# A minibinder against Immunity protein 50

An arginine, long and positively charged, stood among the isoleucines and leucines on the strands of Immunity protein 50, a protein from Enterobacterales. These strands and their neighboring loops formed the site for a 77-residue minibinder.

Target sequence, possibly one domain of the protein: MDSSDKMIFWNELDGAALLNRVFSEPVKISHVELFDFSVNRNGPSVIVSFDLIDQLPDKAPPKWGEFNRCRCGINCGGVDELEINGISTRLNALVIISSIDGTNYVRFLSEKFKLSLKCKHIQFMGPSVYLDG

Starting binder: SRFQIPEFSSKEEAKAFLRILRAQAGYPPGEFSDETLDKGVSRDTIRRLIRKVFPEDELTPAQLERQVDNVIKALKQ

All structures and effects described here were computed, and none was confirmed by experiment.

The binder began with its N-terminal loop along the target's Ile97 to Ile100, its first helix against Leu94 and Leu109, and the loop after its third helix over Arg107. Each round edited the best binder so far, the incumbent, and was compared with it.

## Round 1: F54L

F54L in the binder was expected to lower affinity for the target. Phe54, in the loop after helix 3, lay against the target's Ile96 and Arg107. Leucine kept both partners, but the pose shifted and the binder's Phe3 and Gln4 lost contacts. A flat ring probably suited this spot better, since it can cover both an aliphatic side chain and an arginine.

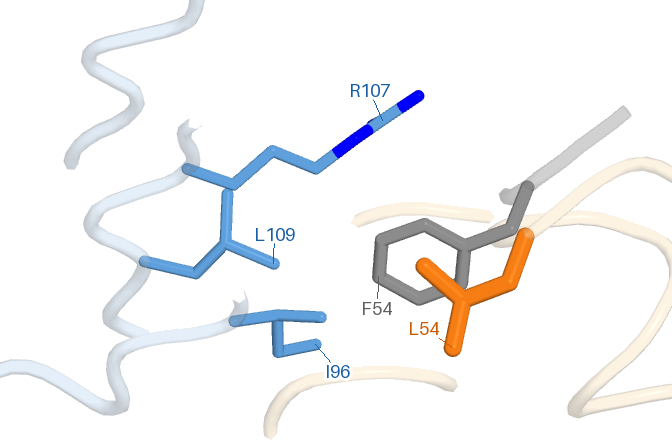
F54L beside target Ile96, Arg107 and Leu109, with the old side chain in gray, the new in orange and target residues in blue. Dashes in these pictures mark polar contacts in a single prediction; some don't hold up in repeat predictions, and the text doesn't count them.

## Round 2: F3V + I5L + A23P + Q24L

With F3V + I5L + A23P + Q24L, the predicted hold on the target loosened sharply. No reliable pose emerged. Phe3 had rested on the target's Ser98 and Ala23 on Glu111, while Ile5 was peripheral. Gln24 had hydrogen-bonded to the backbone of target Ser110 and Phe113, which leucine's side chain cannot do. Proline may also have distorted helix 1, but no edit could be blamed individually.

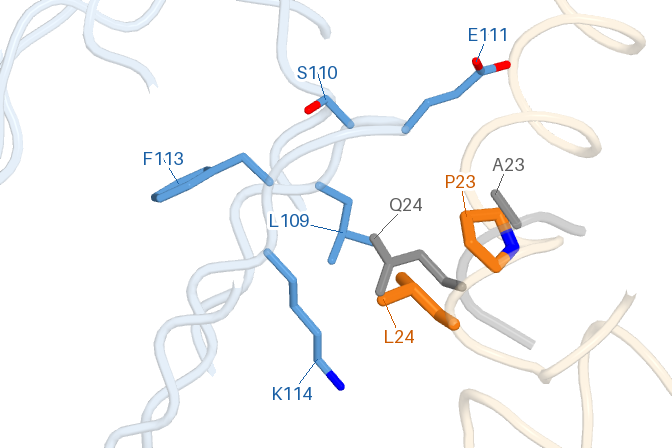
Q24L and A23P near target Leu109, Ser110, Glu111, Phe113 and Lys114.

## Round 3: F17I

The model suggested that F17I hindered recognition of the target. Both residues met the target's Leu94 from helix 1. With isoleucine, however, the pose moved, and the binder's Arg2 lost its salt bridge to Glu12 and its backbone bond to Ser99. The shorter, branched side chain may have seated the helix differently.

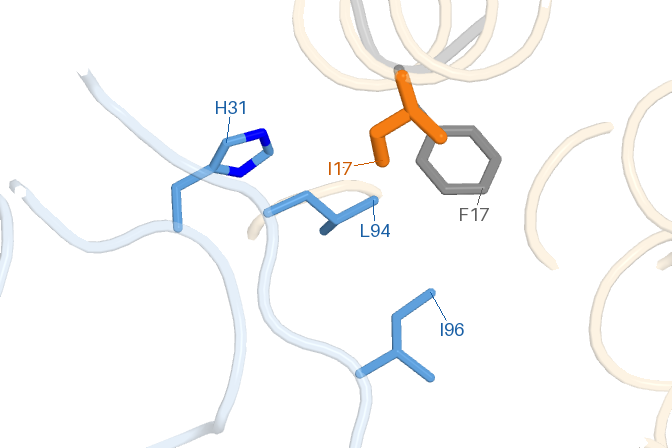
F17I near target His31, Leu94 and Ile96.

## Round 4: F17Q

Against the incumbent, F17Q was predicted to be much weaker. The binder could no longer be placed with confidence. A polar amide is a poor partner for the target's Leu94, and the milder loss with isoleucine suggested that this position needed hydrophobic character as well as shape.

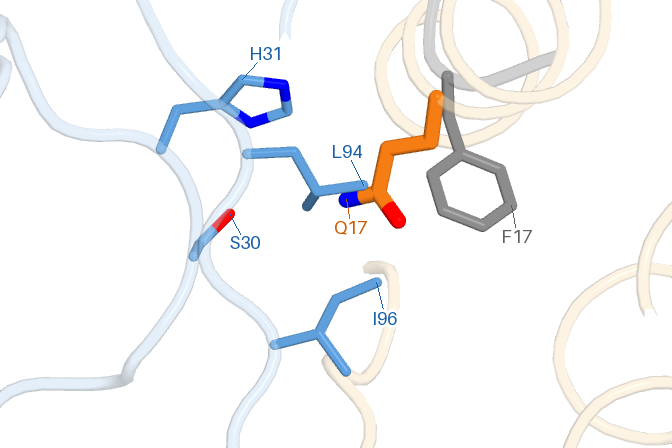
F17Q near target Ser30, His31, Leu94 and Ile96.

## Round 5: R2D + D57R

R2D + D57R was evaluated for its effect on binding, and the predicted call was unfavorable. Asp2 gave up arginine's contacts with target Phe9, Glu12 and Ser99 and only grazed the acidic N-terminal region. Arg57 exchanged a backbone hydrogen bond to target Tyr105 for side-chain contact and formed a salt bridge with Glu81, though it came near the like-charged Lys118. The losses at position 2 may have outweighed any gain.

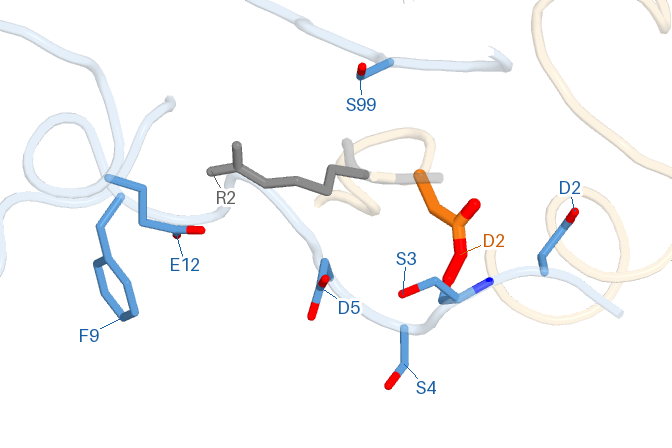
R2D near target Ser4, Asp5, Phe9, Glu12 and Ser99.

## Round 6: Q4R

If the binder took on Q4R, its engagement would likely be impaired, according to the model. Gln4, in the N-terminal loop, had touched the target's Met7, Phe9 and Trp10 and hydrogen-bonded to Ile29, Ser30 and Ile97. Arginine retained none of this and met only Ile8 in a shifted pose. Its length and charge seemed ill matched to these largely nonpolar surroundings.

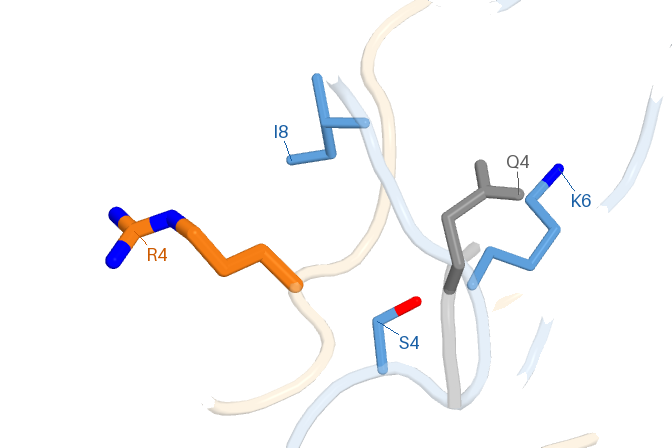
Q4R near target Ser4, Lys6 and Ile8, with the old binder laid onto the new pose.

## Round 7: Q4L

Q4L was expected to raise affinity for the target. Leucine nestled among the target's Ile8, Phe9, Trp10, Leu13 and Ile97 and kept the backbone bond to Ile97. The binder's first three residues gained contacts with target Asp5, Lys6 and Ile8. Burying a hydrophobic side chain apparently outweighed the loss of glutamine's hydrogen bonds and of salt bridges to target Glu12 and Lys28. This variant became the incumbent.

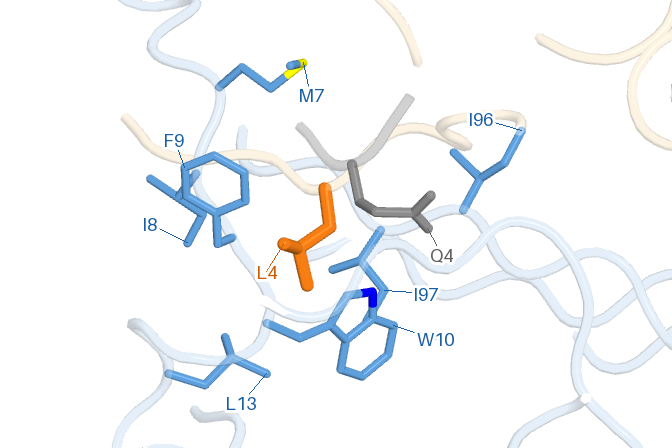
Q4L among target Ile8, Phe9, Trp10, Leu13 and Ile97.

## Round 8: E13Q + R66K

With E13Q + R66K, the modelled hold on the target tightened. In helix 1, Glu13 had hydrogen-bonded to the target's Ser30, and in helix 4, Arg66 had bonded to the backbone of Asp5. Both replacements merely brushed the target, so the contacts did not explain the gain. Both edits were carried forward.

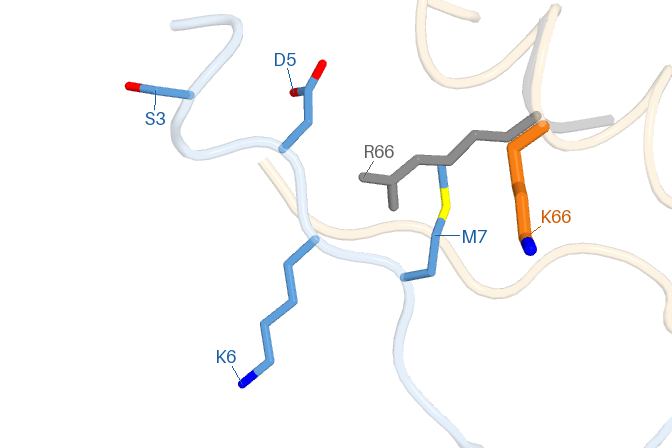
R66K near target Ser3, Asp5, Lys6 and Met7.

## Round 9: I5L + I20D

The model suggested that I5L + I20D hindered recognition. Leu5 kept the contact with target Met7 and added Ile96. Asp20, in helix 1, hydrogen-bonded to target His31 but abandoned isoleucine's partners Leu94 and Leu109 and brought a negative charge close to Glu111. That exchange was the more plausible cause, although it was not tested alone.

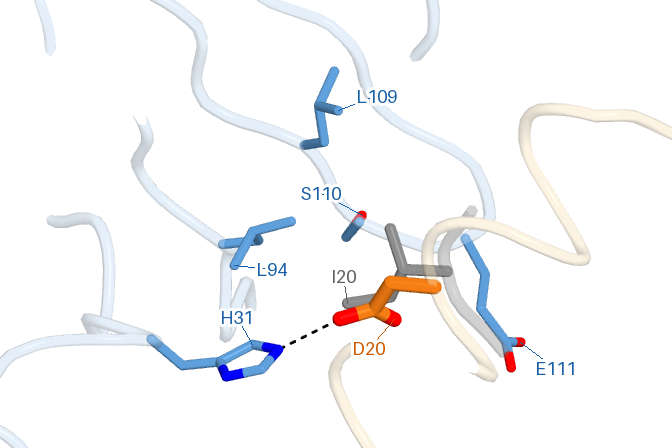
I20D near target His31, Leu94, Leu109, Ser110 and Glu111.

## Round 10: L4R + F17W + E58R + Q63G

L4R + F17W + E58R + Q63G was computed to be far weaker than the incumbent. It yielded no dependable pose. Leu4 had occupied a hydrophobic cluster, Phe17 had covered target Leu94, and Gln63 had hardly engaged. Glu58 had formed a salt bridge with target Arg107, which another arginine would tend to repel. The liabilities could not be separated.

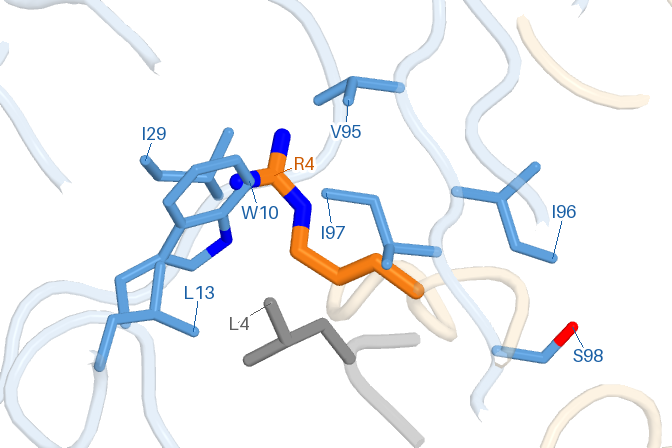
L4R near target Trp10, Leu13, Ile29 and Ile97, with the variant laid onto the earlier design's pose.

## Round 11: L4N

For L4N, the predicted call on binding was strongly unfavorable. Asparagine hydrogen-bonded to the backbone of target Ile29, Val95 and Ile97, but left Phe9, Trp10 and Leu13. The binder's Ser1 and Phe3 also lost their backbone bonds to target Lys6. In this setting, the new polar contacts seemed unable to repay those losses.

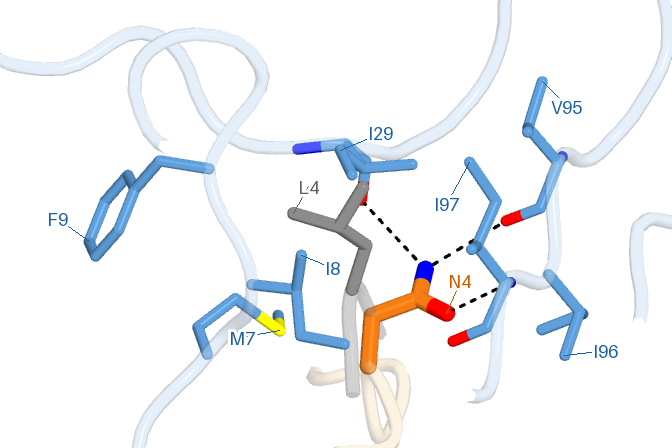
L4N near target Ile8, Phe9, Ile29, Val95 and Ile97.

## Round 12: E7T + F8Y + I20V + F54L

If the binder took on E7T + F8Y + I20V + F54L, its predicted engagement would be severely impaired. Thr7 moved from the target's Lys28 and Ile29 to Met7, and Tyr8 lost Ser30. Val20 no longer reached target Leu94, nor Leu54 target Leu109. F54L had already fared poorly alone, and trimming a second hydrophobic side chain may have compounded the damage.

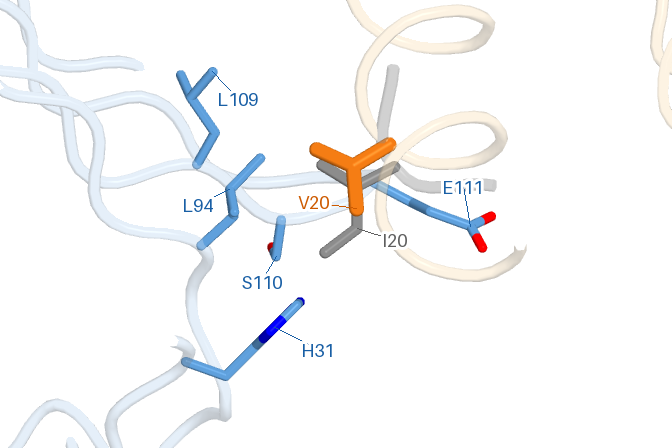
I20V near target Leu94, Leu109 and Ser110.

## Round 13: R2N + P6A + E7F + L59F

R2N + P6A + E7F + L59F was expected to lower affinity greatly. Asn2 lost the backbone bond to target Ser99, and Ala6 gave up proline's contacts with Ser30, Leu94 and Ile96. Phe7 lay against target Ile8 and Lys28, while position 59 went from marginal contact to none that persisted. The pose shifted, perhaps because the N-terminal loop had lost several supports at once.

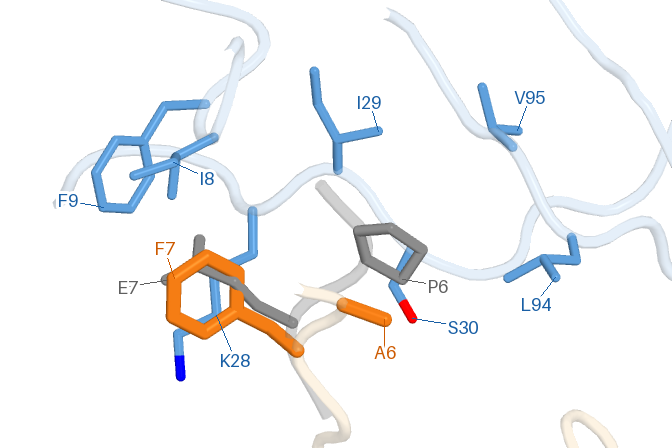
E7F and P6A near target Ile8, Lys28, Ser30 and Leu94.

## Round 14: F54I

With F54I, the computed hold on the target loosened markedly. Isoleucine still met the target's Ile96 and Arg107 but missed Leu109, which phenylalanine reached in this incumbent. The binder's N-terminus also lost its bonds to target Lys6. As with leucine, hydrophobicity alone appeared insufficient to replace the ring.

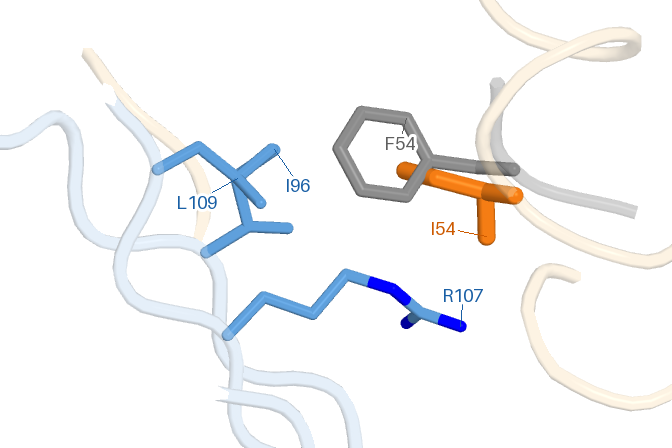
F54I beside target Ile96, Arg107 and Leu109.

## Round 15: S1K + E58Q

The model suggested that S1K + E58Q greatly hindered recognition. The complex had no trustworthy arrangement. Ser1 had hydrogen-bonded to the target's Asp5 and Lys6, and Glu58 had engaged Ser98, Tyr105 and Arg107. Neutral glutamine cannot form the salt bridge to Arg107, a plausible cause, though the edit at position 1 may have contributed.

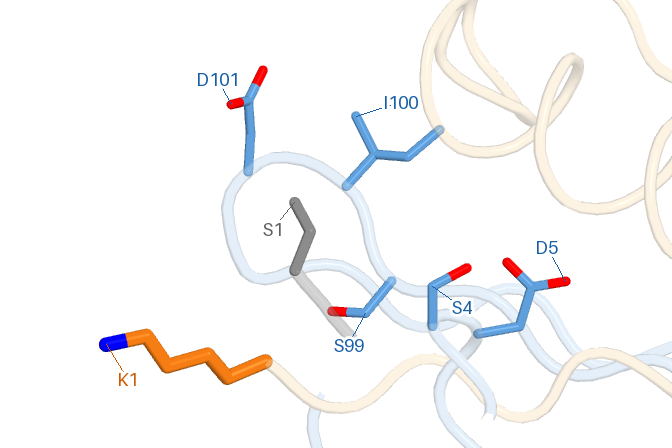
S1K near target Asp5, Ser99, Ile100 and Asp101.

## Round 16: S1N + L4N + P6Q + D57R

Set against the incumbent, S1N + L4N + P6Q + D57R was predicted to be stronger. Asn1 moved from the target's Asp5 and Lys6 to Ile100 and the backbone of Asp101. Asn4 traded leucine's hydrophobic cluster for bonds to the backbone of target Ile29, Val95 and Ile97. Gln6 kept proline's contacts with target Leu94 and Ile96 while adding hydrogen bonds to Ile29 and Ser30. Arg57 again paired with target Glu81, and the binder's Glu7 and Arg19 gained salt bridges to Lys28 and Glu111.

L4N had been strongly unfavorable alone, so its effect seemed to depend on its companions, which may have supported a more polar way of seating the loop. No single edit could be credited, and all four entered the new incumbent.

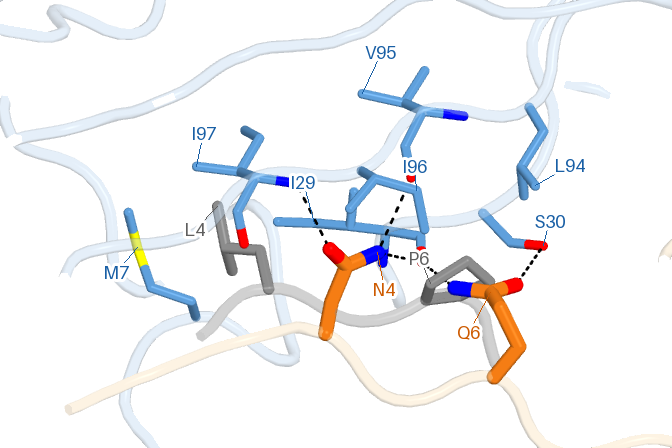
L4N and P6Q near target Ile29, Ser30, Leu94, Val95, Ile96 and Ile97.

## Round 17: N4W + R19Y + R57Y + E58R

The computed call on binding for N4W + R19Y + R57Y + E58R was strongly unfavorable. No credible pose was found. Tryptophan replaced the compact amide at position 4, and the other edits removed the charges that had paired with target Glu111, Glu81 and Arg107, respectively. Any of these changes could have contributed.

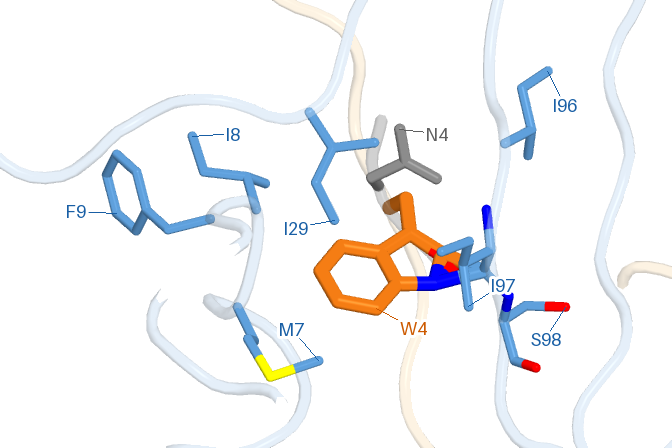
N4W near target Met7, Ile8, Ile29, Ile96 and Ile97.

## Round 18: N4Y

If the binder took on N4Y, its engagement would be much impaired in the model. Tyrosine touched the target's Ile8 and Ile29 but lost all of asparagine's hydrogen bonds. Farther away, the binder's Arg19 parted from Glu111 and Phe54 from Leu109. The ring was probably too bulky to let the loop lie close to the strand.

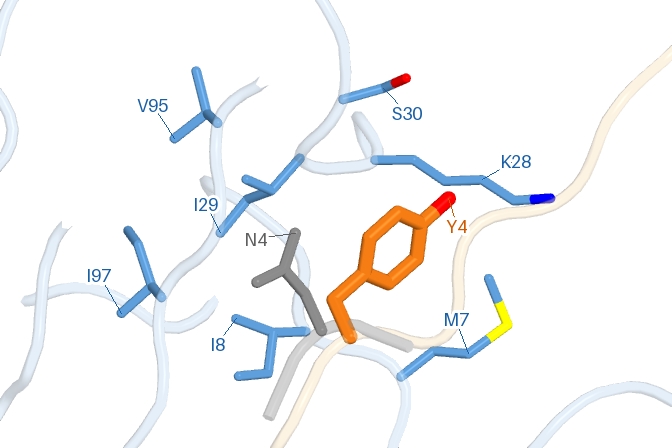
N4Y near target Ile8, Ile29, Val95 and Ile97.

## The best design and what the target wanted

The design from round 16 was the best overall, with a confidently modelled interface and predicted binding far better than that of the start. It carried S1N + Q4N + P6Q + E13Q + D57R + R66K.

Final binder: NRFNIQEFSSKEQAKAFLRILRAQAGYPPGEFSDETLDKGVSRDTIRRLIRKVFPERELTPAQLEKQVDNVIKALKQ

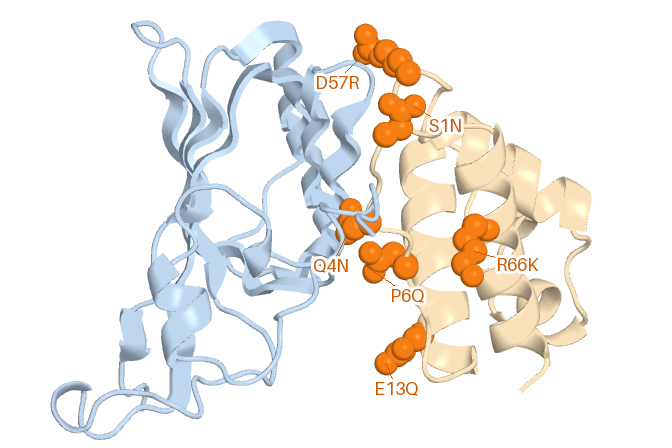
The final complex, with the target in pale blue, the binder in pale orange and side chains that differ from the start as orange spheres.

The predictions favored phenylalanine at binder position 17, against target Leu94, and at position 54, against Ile96, Arg107 and Leu109. Every smaller replacement tried there fared worse. Isoleucine at position 20, beside target Leu109, also appeared preferable to aspartate or valine, although that evidence came from combined edits.

Position 4 favored a modestly sized side chain that preserved the backbone bond to target Ile97. Leucine served by filling a hydrophobic cluster. Asparagine served by bonding to the target's backbone, but only in the design that also had Asn1, Gln6 and Arg57. Arginine and large aromatic rings were choices to avoid there.

Around this core, the favored design matched the target's charges, placing Glu58 against Arg107, Arg57 against Glu81, Glu7 against Lys28, and Arg19 and Arg22 against Glu111. Binder Arg2 and Gln24 added hydrogen bonds to the target's backbone. None of these positions was tested alone, but every variant that removed the negative charge facing Arg107 was predicted to bind far worse.